# Side-chain swaps in a minibinder against a bacterial DUF47 family protein

The target is a bacterial DUF47 family protein.

Target sequence: MFKLLFKKERQVQELIFGYLDNLKKTQEHFEQAMDCYFDFGLGENCDFLIAQTHKFESRADDIRNDIVEMMYSKVLIPESRGDIFRLLESIDLIPNHFEAVLFMVQSQKIKIPDFIVPSIREFMRVSLECCDLVIRQVDAYFNKTEDIKALVSTIDSHESRCDHMEREIVSKIFDADMDPFEKMQLKELVAQMGEIADQADRVSRSVYIINIKRRV

Starting binder sequence: SAEEEARRRELSREAVTLFVSSYKRLTDAEREEAKRLMKQLEAEAEAGGPIAVIESLLRQIRRVLGL

Co-folded model of the target and the binder:
Amino acid sequence: MFKLLFKKERQVQELIFGYLDNLKKTQEHFEQAMDCYFDFGLGENCDFLIAQTHKFESRADDIRNDIVEMMYSKVLIPESRGDIFRLLESIDLIPNHFEAVLFMVQSQKIKIPDFIVPSIREFMRVSLECCDLVIRQVDAYFNKTEDIKALVSTIDSHESRCDHMEREIVSKIFDADMDPFEKMQLKELVAQMGEIADQADRVSRSVYIINIKRRV
Amino acid sequence: SAEEEARRRELSREAVTLFVSSYKRLTDAEREEAKRLMKQLEAEAEAGGPIAVIESLLRQIRRVLGL
């Protein structure tokens, strides 16, 4: 009885680590697609890199479905099961925001003026650092290797920095001599990018809450 | 020819893939030089330029990227 329960729990954990590895790859391809877009604009090569991001995001869905099947059908840890489902659902919103940014850029054919590119690129990098920290935090939760509360503080600090960057970028856009429609497009894009760090912060708080529950 | 056009697209995609996967480890000077070469390669590919010229540009890009 105990050996079967430990085996199935270990199988769920292995699937979760596979999900996190795939999330890292999705993020890397998102960053590469955006870097291509910033430097070379939309085109066949950018479309290819966007498609690579979709590919890894789709793999994440498959892994999550395997985790759900394993937990629902085979591993019965009532309190943990609900928390893990909610956590996976929350984490899954991060790559959904990657997809939303890429879809917006591609479908609206947004052109970012040269003067704002450095600011938006830095904003993206800090936002993705938040995601890196969240992935590390989730891994640390299951491996019991790091201070979960300390990671919450670091992630919160990065998210606050992202909020400041977003406001600065929007201010620069509306100070510029540009078509008002283009200003609104860029503001919408920047706001959508801001959801990445916001979601990372929400995941981080969820991990912290789950970690506190496990003390009892 | 259709075969030559496919080869030009393949070389252009290889260049972009190498650049974006290398981007963060490059210095600012390396990034700017690679971008300059990348724009030259893309212009040659779109103009239907000689494949040998495009291959030469790709070799120069690899050298800048440390590959």

All structures and binding outcomes here are computed predictions, not measurements.

## Round 1: R9→M and R13→Y

On the binder's first helix, R9 grazes target E44 and R13 rests against target F48. The pair of swaps is predicted to be strongly deleterious, and the starting design remains the current lead. The variant cannot be placed reliably on the target. Losing two positive charges near an acidic residue may contribute.

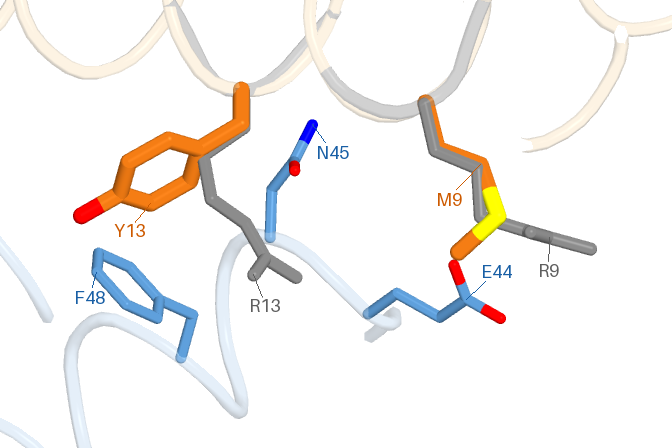
R9→M and R13→Y are overlaid on the earlier pose near target E44, N45 and F48, with old side chains gray, new ones orange and target residues blue. Only one of the repeated predictions is pictured each time, with dashes for its possible hydrogen bonds; the text counts only contacts that most of the models share.

## Round 2: E5→K and R7→E

Both charge reversals fall early in the first helix, at residues with no steady hold on the target. The prediction is deleterious, so neither is kept. The new side chains also make no lasting contact, leaving the loss unexplained.

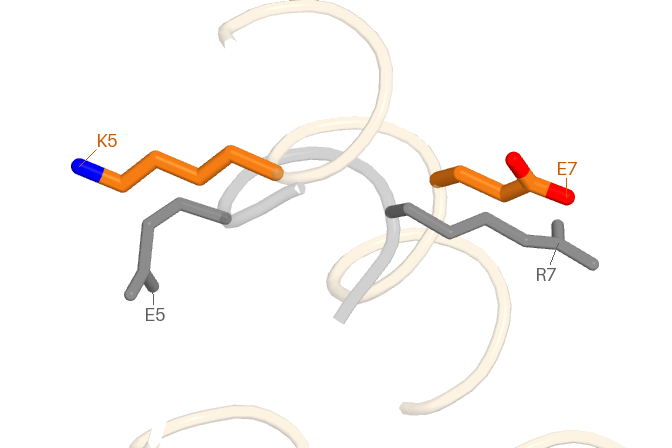
E5→K and R7→E are shown with no target residue close enough to draw.

## Round 3: E10→Q and E42→I

Binder E10, on the first helix, and E42, on the second, both lack stable target contacts. Together the swaps are predicted to be beneficial, and this variant becomes the current lead. Q10 stays out of the interface, but I42 meets target F40, as binder V16 and K39 now do. A nonpolar enclosure around that ring plausibly helps, though removing negative charge near an acidic surface could also matter.

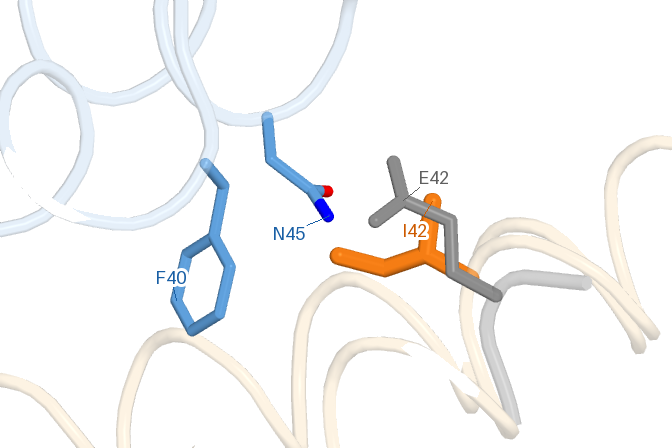
E42→I is shown with target F40 and N45.

## Round 4: R9→L and V20→L

Binder R9 brushes target E44, while V20, in the first helix, nestles against target Q32, C36 and L49. A strongly deleterious prediction leaves the lead unchanged. L9 touches E44, and L20 reaches Q32 and D35 but loses C36 and L49. Binder V16 also loses target C36 and F40, suggesting that the longer leucine at 20 displaces the helix.

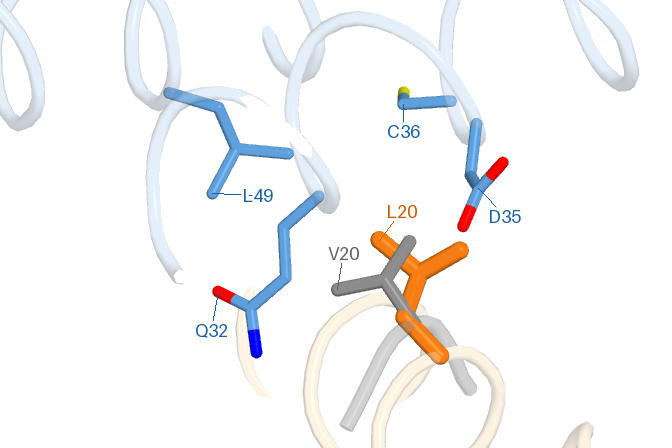
V20→L is shown with target Q32, D35, C36 and L49.

## Round 5: V16→Q and K39→L

Binder V16 sits among target C36, F40 and N45, and K39 lies against F40 from the second helix. These swaps are predicted to be strongly deleterious and are dropped. No dependable binding arrangement emerges. Burying a polar amide in valine's largely nonpolar niche is one plausible cost.

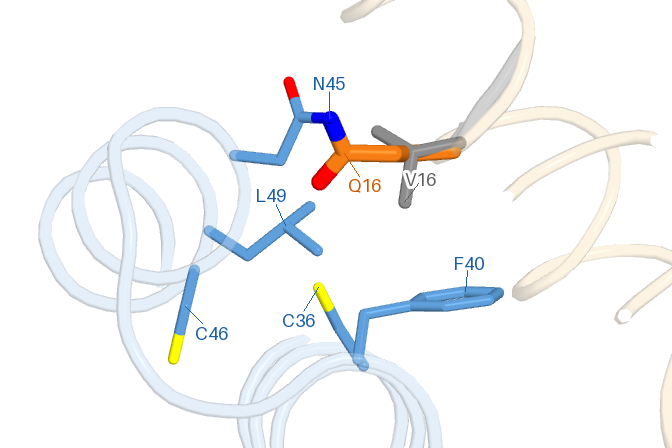
V16→Q is overlaid on the earlier pose among target C36, F40, N45 and L49.

## Round 6: S12→Q and K24→Y

Binder S12 hydrogen-bonds to target N45. Farther along the first helix, K24 forms a salt bridge with target E31 and touches R125. The computed effect is strongly deleterious, and the lead stands. The variant's placement is uncertain, but glutamine may be too long for serine's hydrogen bond, and tyrosine cannot supply lysine's charge.

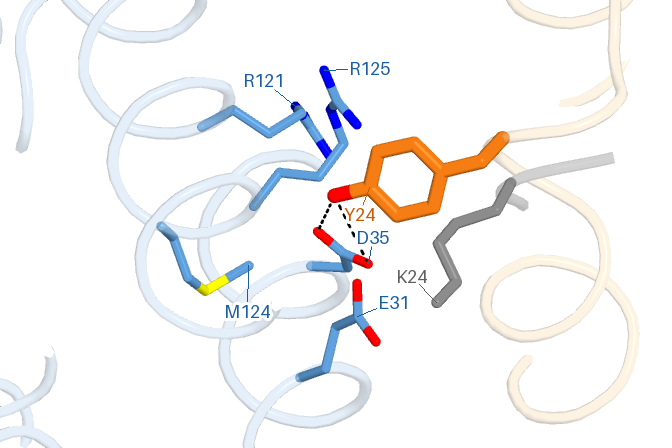
K24→Y is shown near target E31, D35, R121 and R125.

## Round 7: K24→H and K39→L

In the current lead, K24 pairs with target E31 and touches R125, while K39 leans on target F40. This combination is also set aside, with a strongly deleterious prediction. H24 hydrogen-bonds to E31, and L39 retains F40. Both swaps give up positive charge beside acidic residues, so keeping contact may not be enough without the electrostatic attraction.

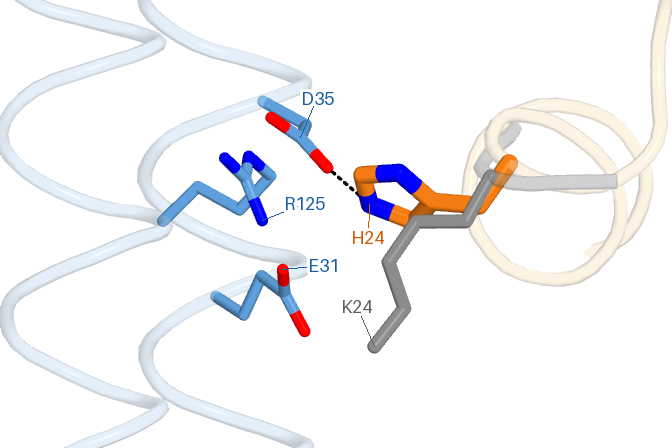
K24→H is shown with target E31, D35 and R125.

## Round 8: V16→L and Y23→H

Binder V16 contacts target C36, F40 and N45. Binder Y23 hydrogen-bonds to target R121 and lies against it and R125. The swaps are predicted to be strongly deleterious, and neither goes forward. L16 touches N45 and L49 but loses C36 and F40, while H23 only skims target D35. Binder V20 loses C36 and L49, and binder K35 comes near the like-charged R121, suggesting a shifted, poorer fit.

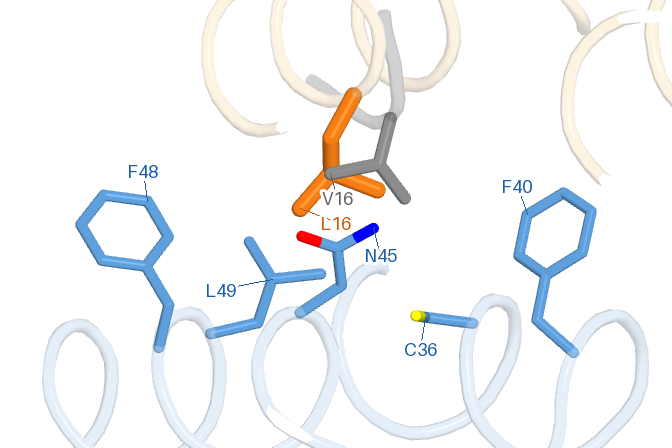
V16→L is shown with target C36, F40, N45 and L49.

## Round 9: R13→E and K39→R

Binder R13 and K39 rest on target F48 and F40, respectively. The result is predicted to be deleterious, so the lead holds. Both ring contacts survive, and R39 adds a hydrogen bond to the backbone of target D39. However, binder V16, F19 and Y23 lose their respective contacts with target F40, D39 and R121. Repulsion between E13 and nearby target E44 may contribute.

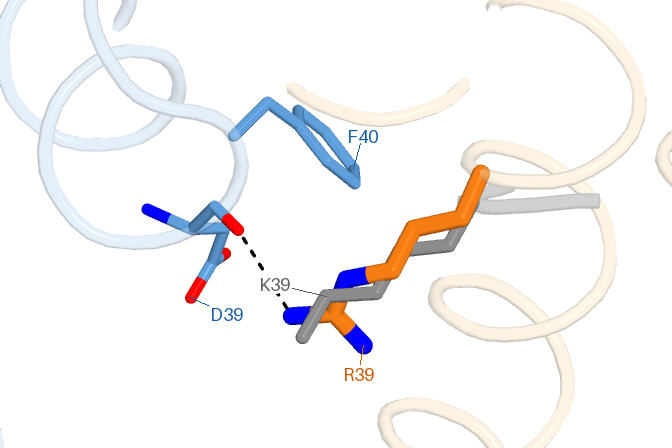
K39→R is shown with target D39 and F40.

## Round 10: R13→M and K35→L

Binder R13 touches target F48. On the second helix, K35 lies across target D39 and F40, forming a salt bridge with D39. Predicted to be strongly deleterious, the pair is discarded. The model finds no convincing placement for it. Leucine could mimic lysine's hydrocarbon stem but not its charged tip, making the salt bridge a likely loss.

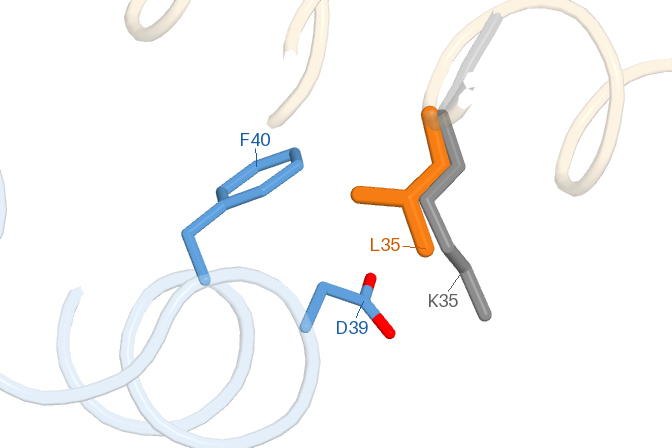
K35→L is overlaid on the earlier pose beside target D39 and F40.

## Round 11: S21→T and K39→R

Binder S21 lightly touches target Q32, and K39 flanks target F40. The prediction is deleterious, and the lead is retained. T21 remains marginal, while R39 keeps F40 and again hydrogen-bonds to the backbone of target D39. These contacts do not explain the decline.

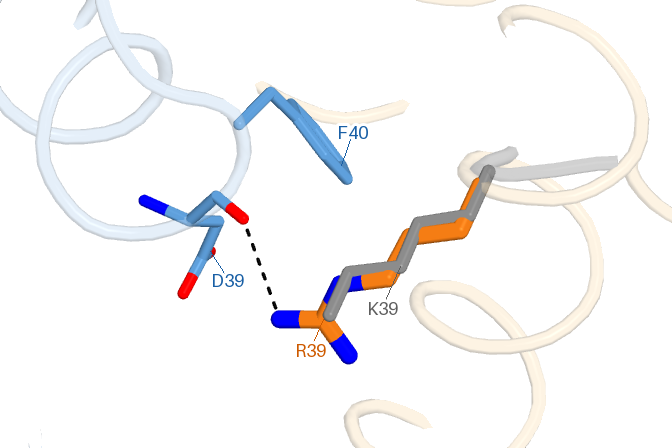
K39→R is shown beside target D39 and F40.

## Round 12: F19→R and K39→R

Binder F19, on the first helix, covers target D39 and F40, and K39 also meets F40. The swaps are predicted to be strongly deleterious and are not adopted. R19 keeps both contacts and forms a salt bridge with D39, R39 bonds to the D39 backbone, and binder R9 pairs with target E44. Yet binder V20 loses target C36 and L49, and Y23 loses its hydrogen bond to target R121. The new polar links apparently fail to offset the altered fit.

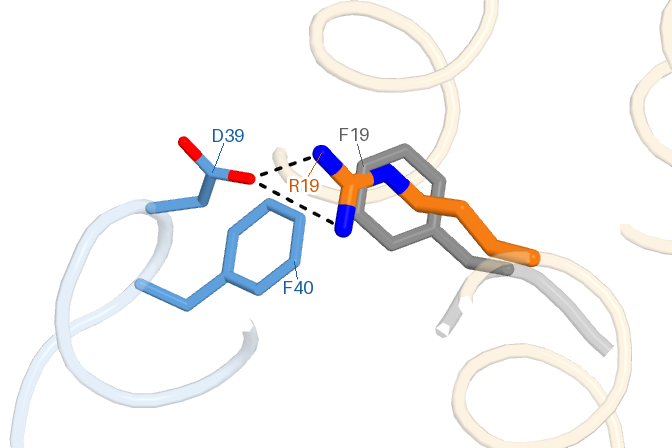
F19→R is shown with target D39 and F40.

## Round 13: R13→F and F19→V

Binder R13 contacts target F48, while F19 rests on target D39 and F40. This pairing is predicted to be beneficial and becomes the current lead. F13 spreads across target E44, N45 and F48, whereas V19 only grazes F40. Binder Y23 leaves target R121 to touch D35 and hydrogen-bond to D39, and binder V20 trades target L49 for D35. The broad ring at 13 and reduced bulk at 19 may let the helix settle differently, though their contributions cannot be separated.

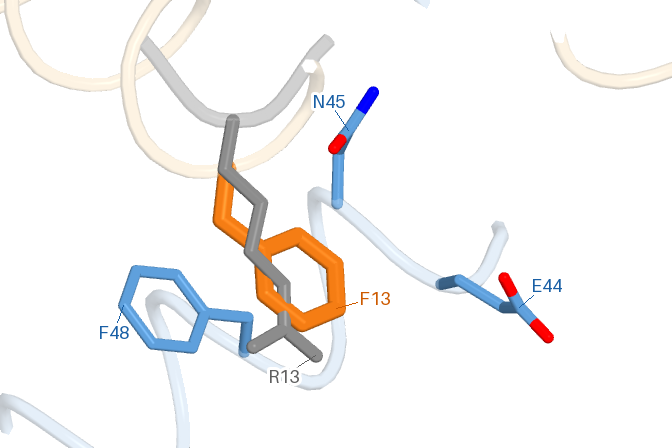
R13→F is shown with target E44, N45 and F48.

## Round 14: V16→N and T17→N

Binder V16 now contacts target C36, F40, N45 and L49, and its neighbor T17 brushes target F48 and L49. With a strongly deleterious prediction, the variant does not replace the lead. It has no reliable modelled position. Asparagine forms helices poorly and is costly to bury, so both properties may count against it here.

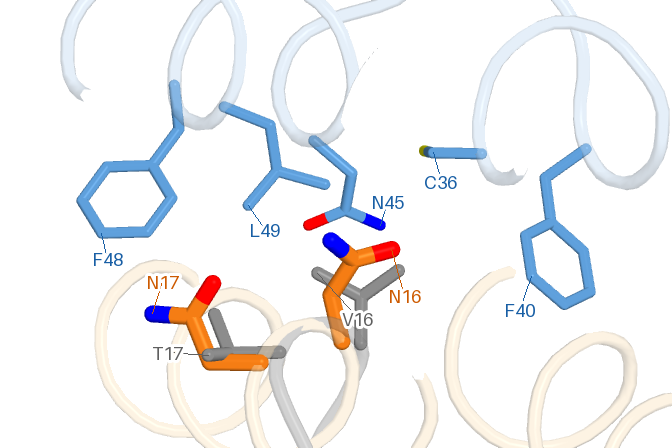
V16→N and T17→N are overlaid on the earlier pose near target C36, F40, N45, F48 and L49.

## Round 15: F13→M and I42→Q

Binder F13 spans target E44, N45 and F48, and I42 sits against target F40. Replacing both is predicted to be strongly deleterious, so F13 and I42 stay. M13 retains E44 and F48 and makes a backbone hydrogen bond to N45, but Q42 only skims F40 and N45. Binder V19 moves closer to F40 while V16 loses target L49. Weaker nonpolar cover for the two target rings is a likely explanation.

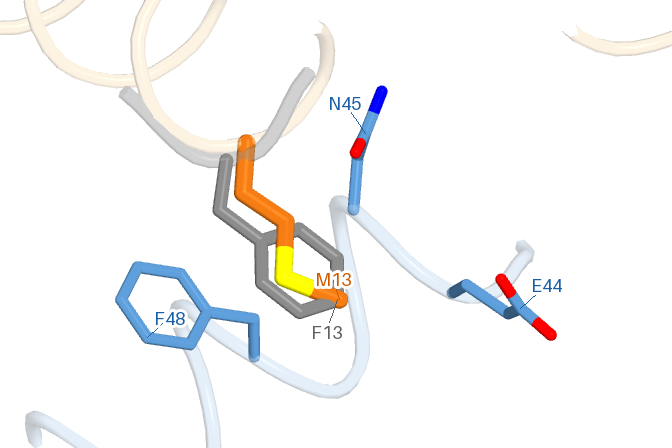
F13→M is shown with target E44, N45 and F48.

## Round 16: F13→V and V20→F

Binder F13 lies over target E44, N45 and F48, while V20 fits against target Q32, D35 and C36. The predicted effect is strongly deleterious, and the lead is unchanged. No trustworthy complex emerges. Valine may be too short to reach F48, and phenylalanine too bulky for the space at 20.

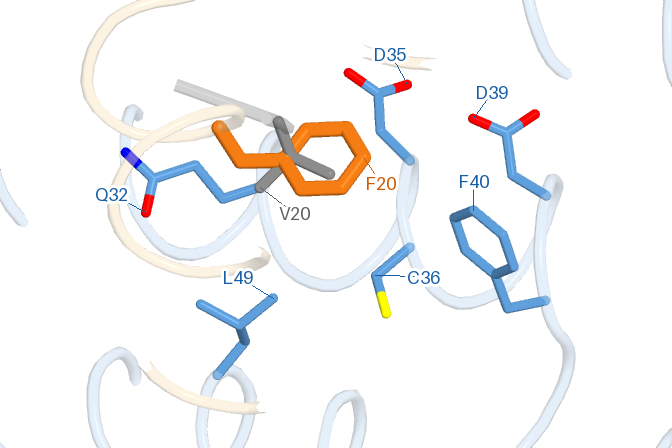
V20→F is shown with target Q32, D35, C36, D39, F40 and L49.

## The final design and what the target asks of a binder

The best design comes from round 13 and carries E10→Q, R13→F, F19→V and E42→I. Its interface is modelled with confidence, and it is predicted to bind far better than the starting design.

Final binder sequence: SAEEEARRRQLSFEAVTLVVSSYKRLTDAEREEAKRLMKQLIAEAEAGGPIAVIESLLRQIRRVLGL

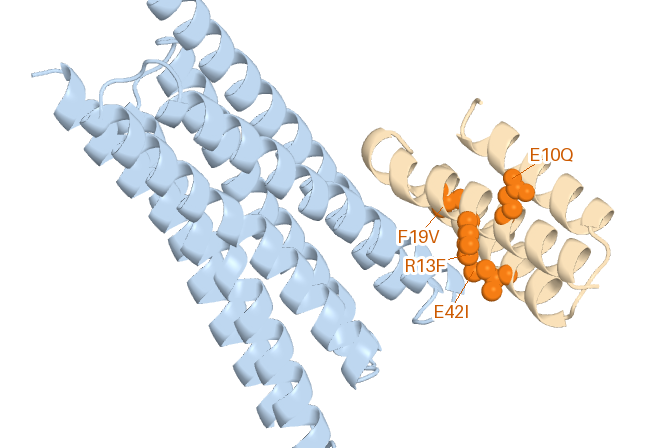
The final complex shows the target in pale blue and the binder in pale orange, with side chains that differ from the start as orange spheres.

The predictions favor a nonpolar center with polar contacts around it. Because every swap came with another, these preferences are inferences. Target F40 is the hub, surrounded by binder V16, M38, I42 and the stems of K35 and K39. Compact valines at binder positions 16 and 20 suit the surface around target C36. Phenylalanine at 13, paired with valine at 19, suits the patch at target F48.

At the edges, the favored design uses lysines at 24 and 35 for salt bridges to target E31 and D39. A small hydrogen-bonding serine at 12 meets target N45, and tyrosine at 23 bonds to D39.

The predictions argue against larger side chains at 16 or 20, polar ones at 16 or 42, and removing the salt-bridging lysines. Neither leucine nor arginine at 39 appears in an improved design. Added hydrogen bonds or salt bridges are not expected to help when they cost the close fit at the center.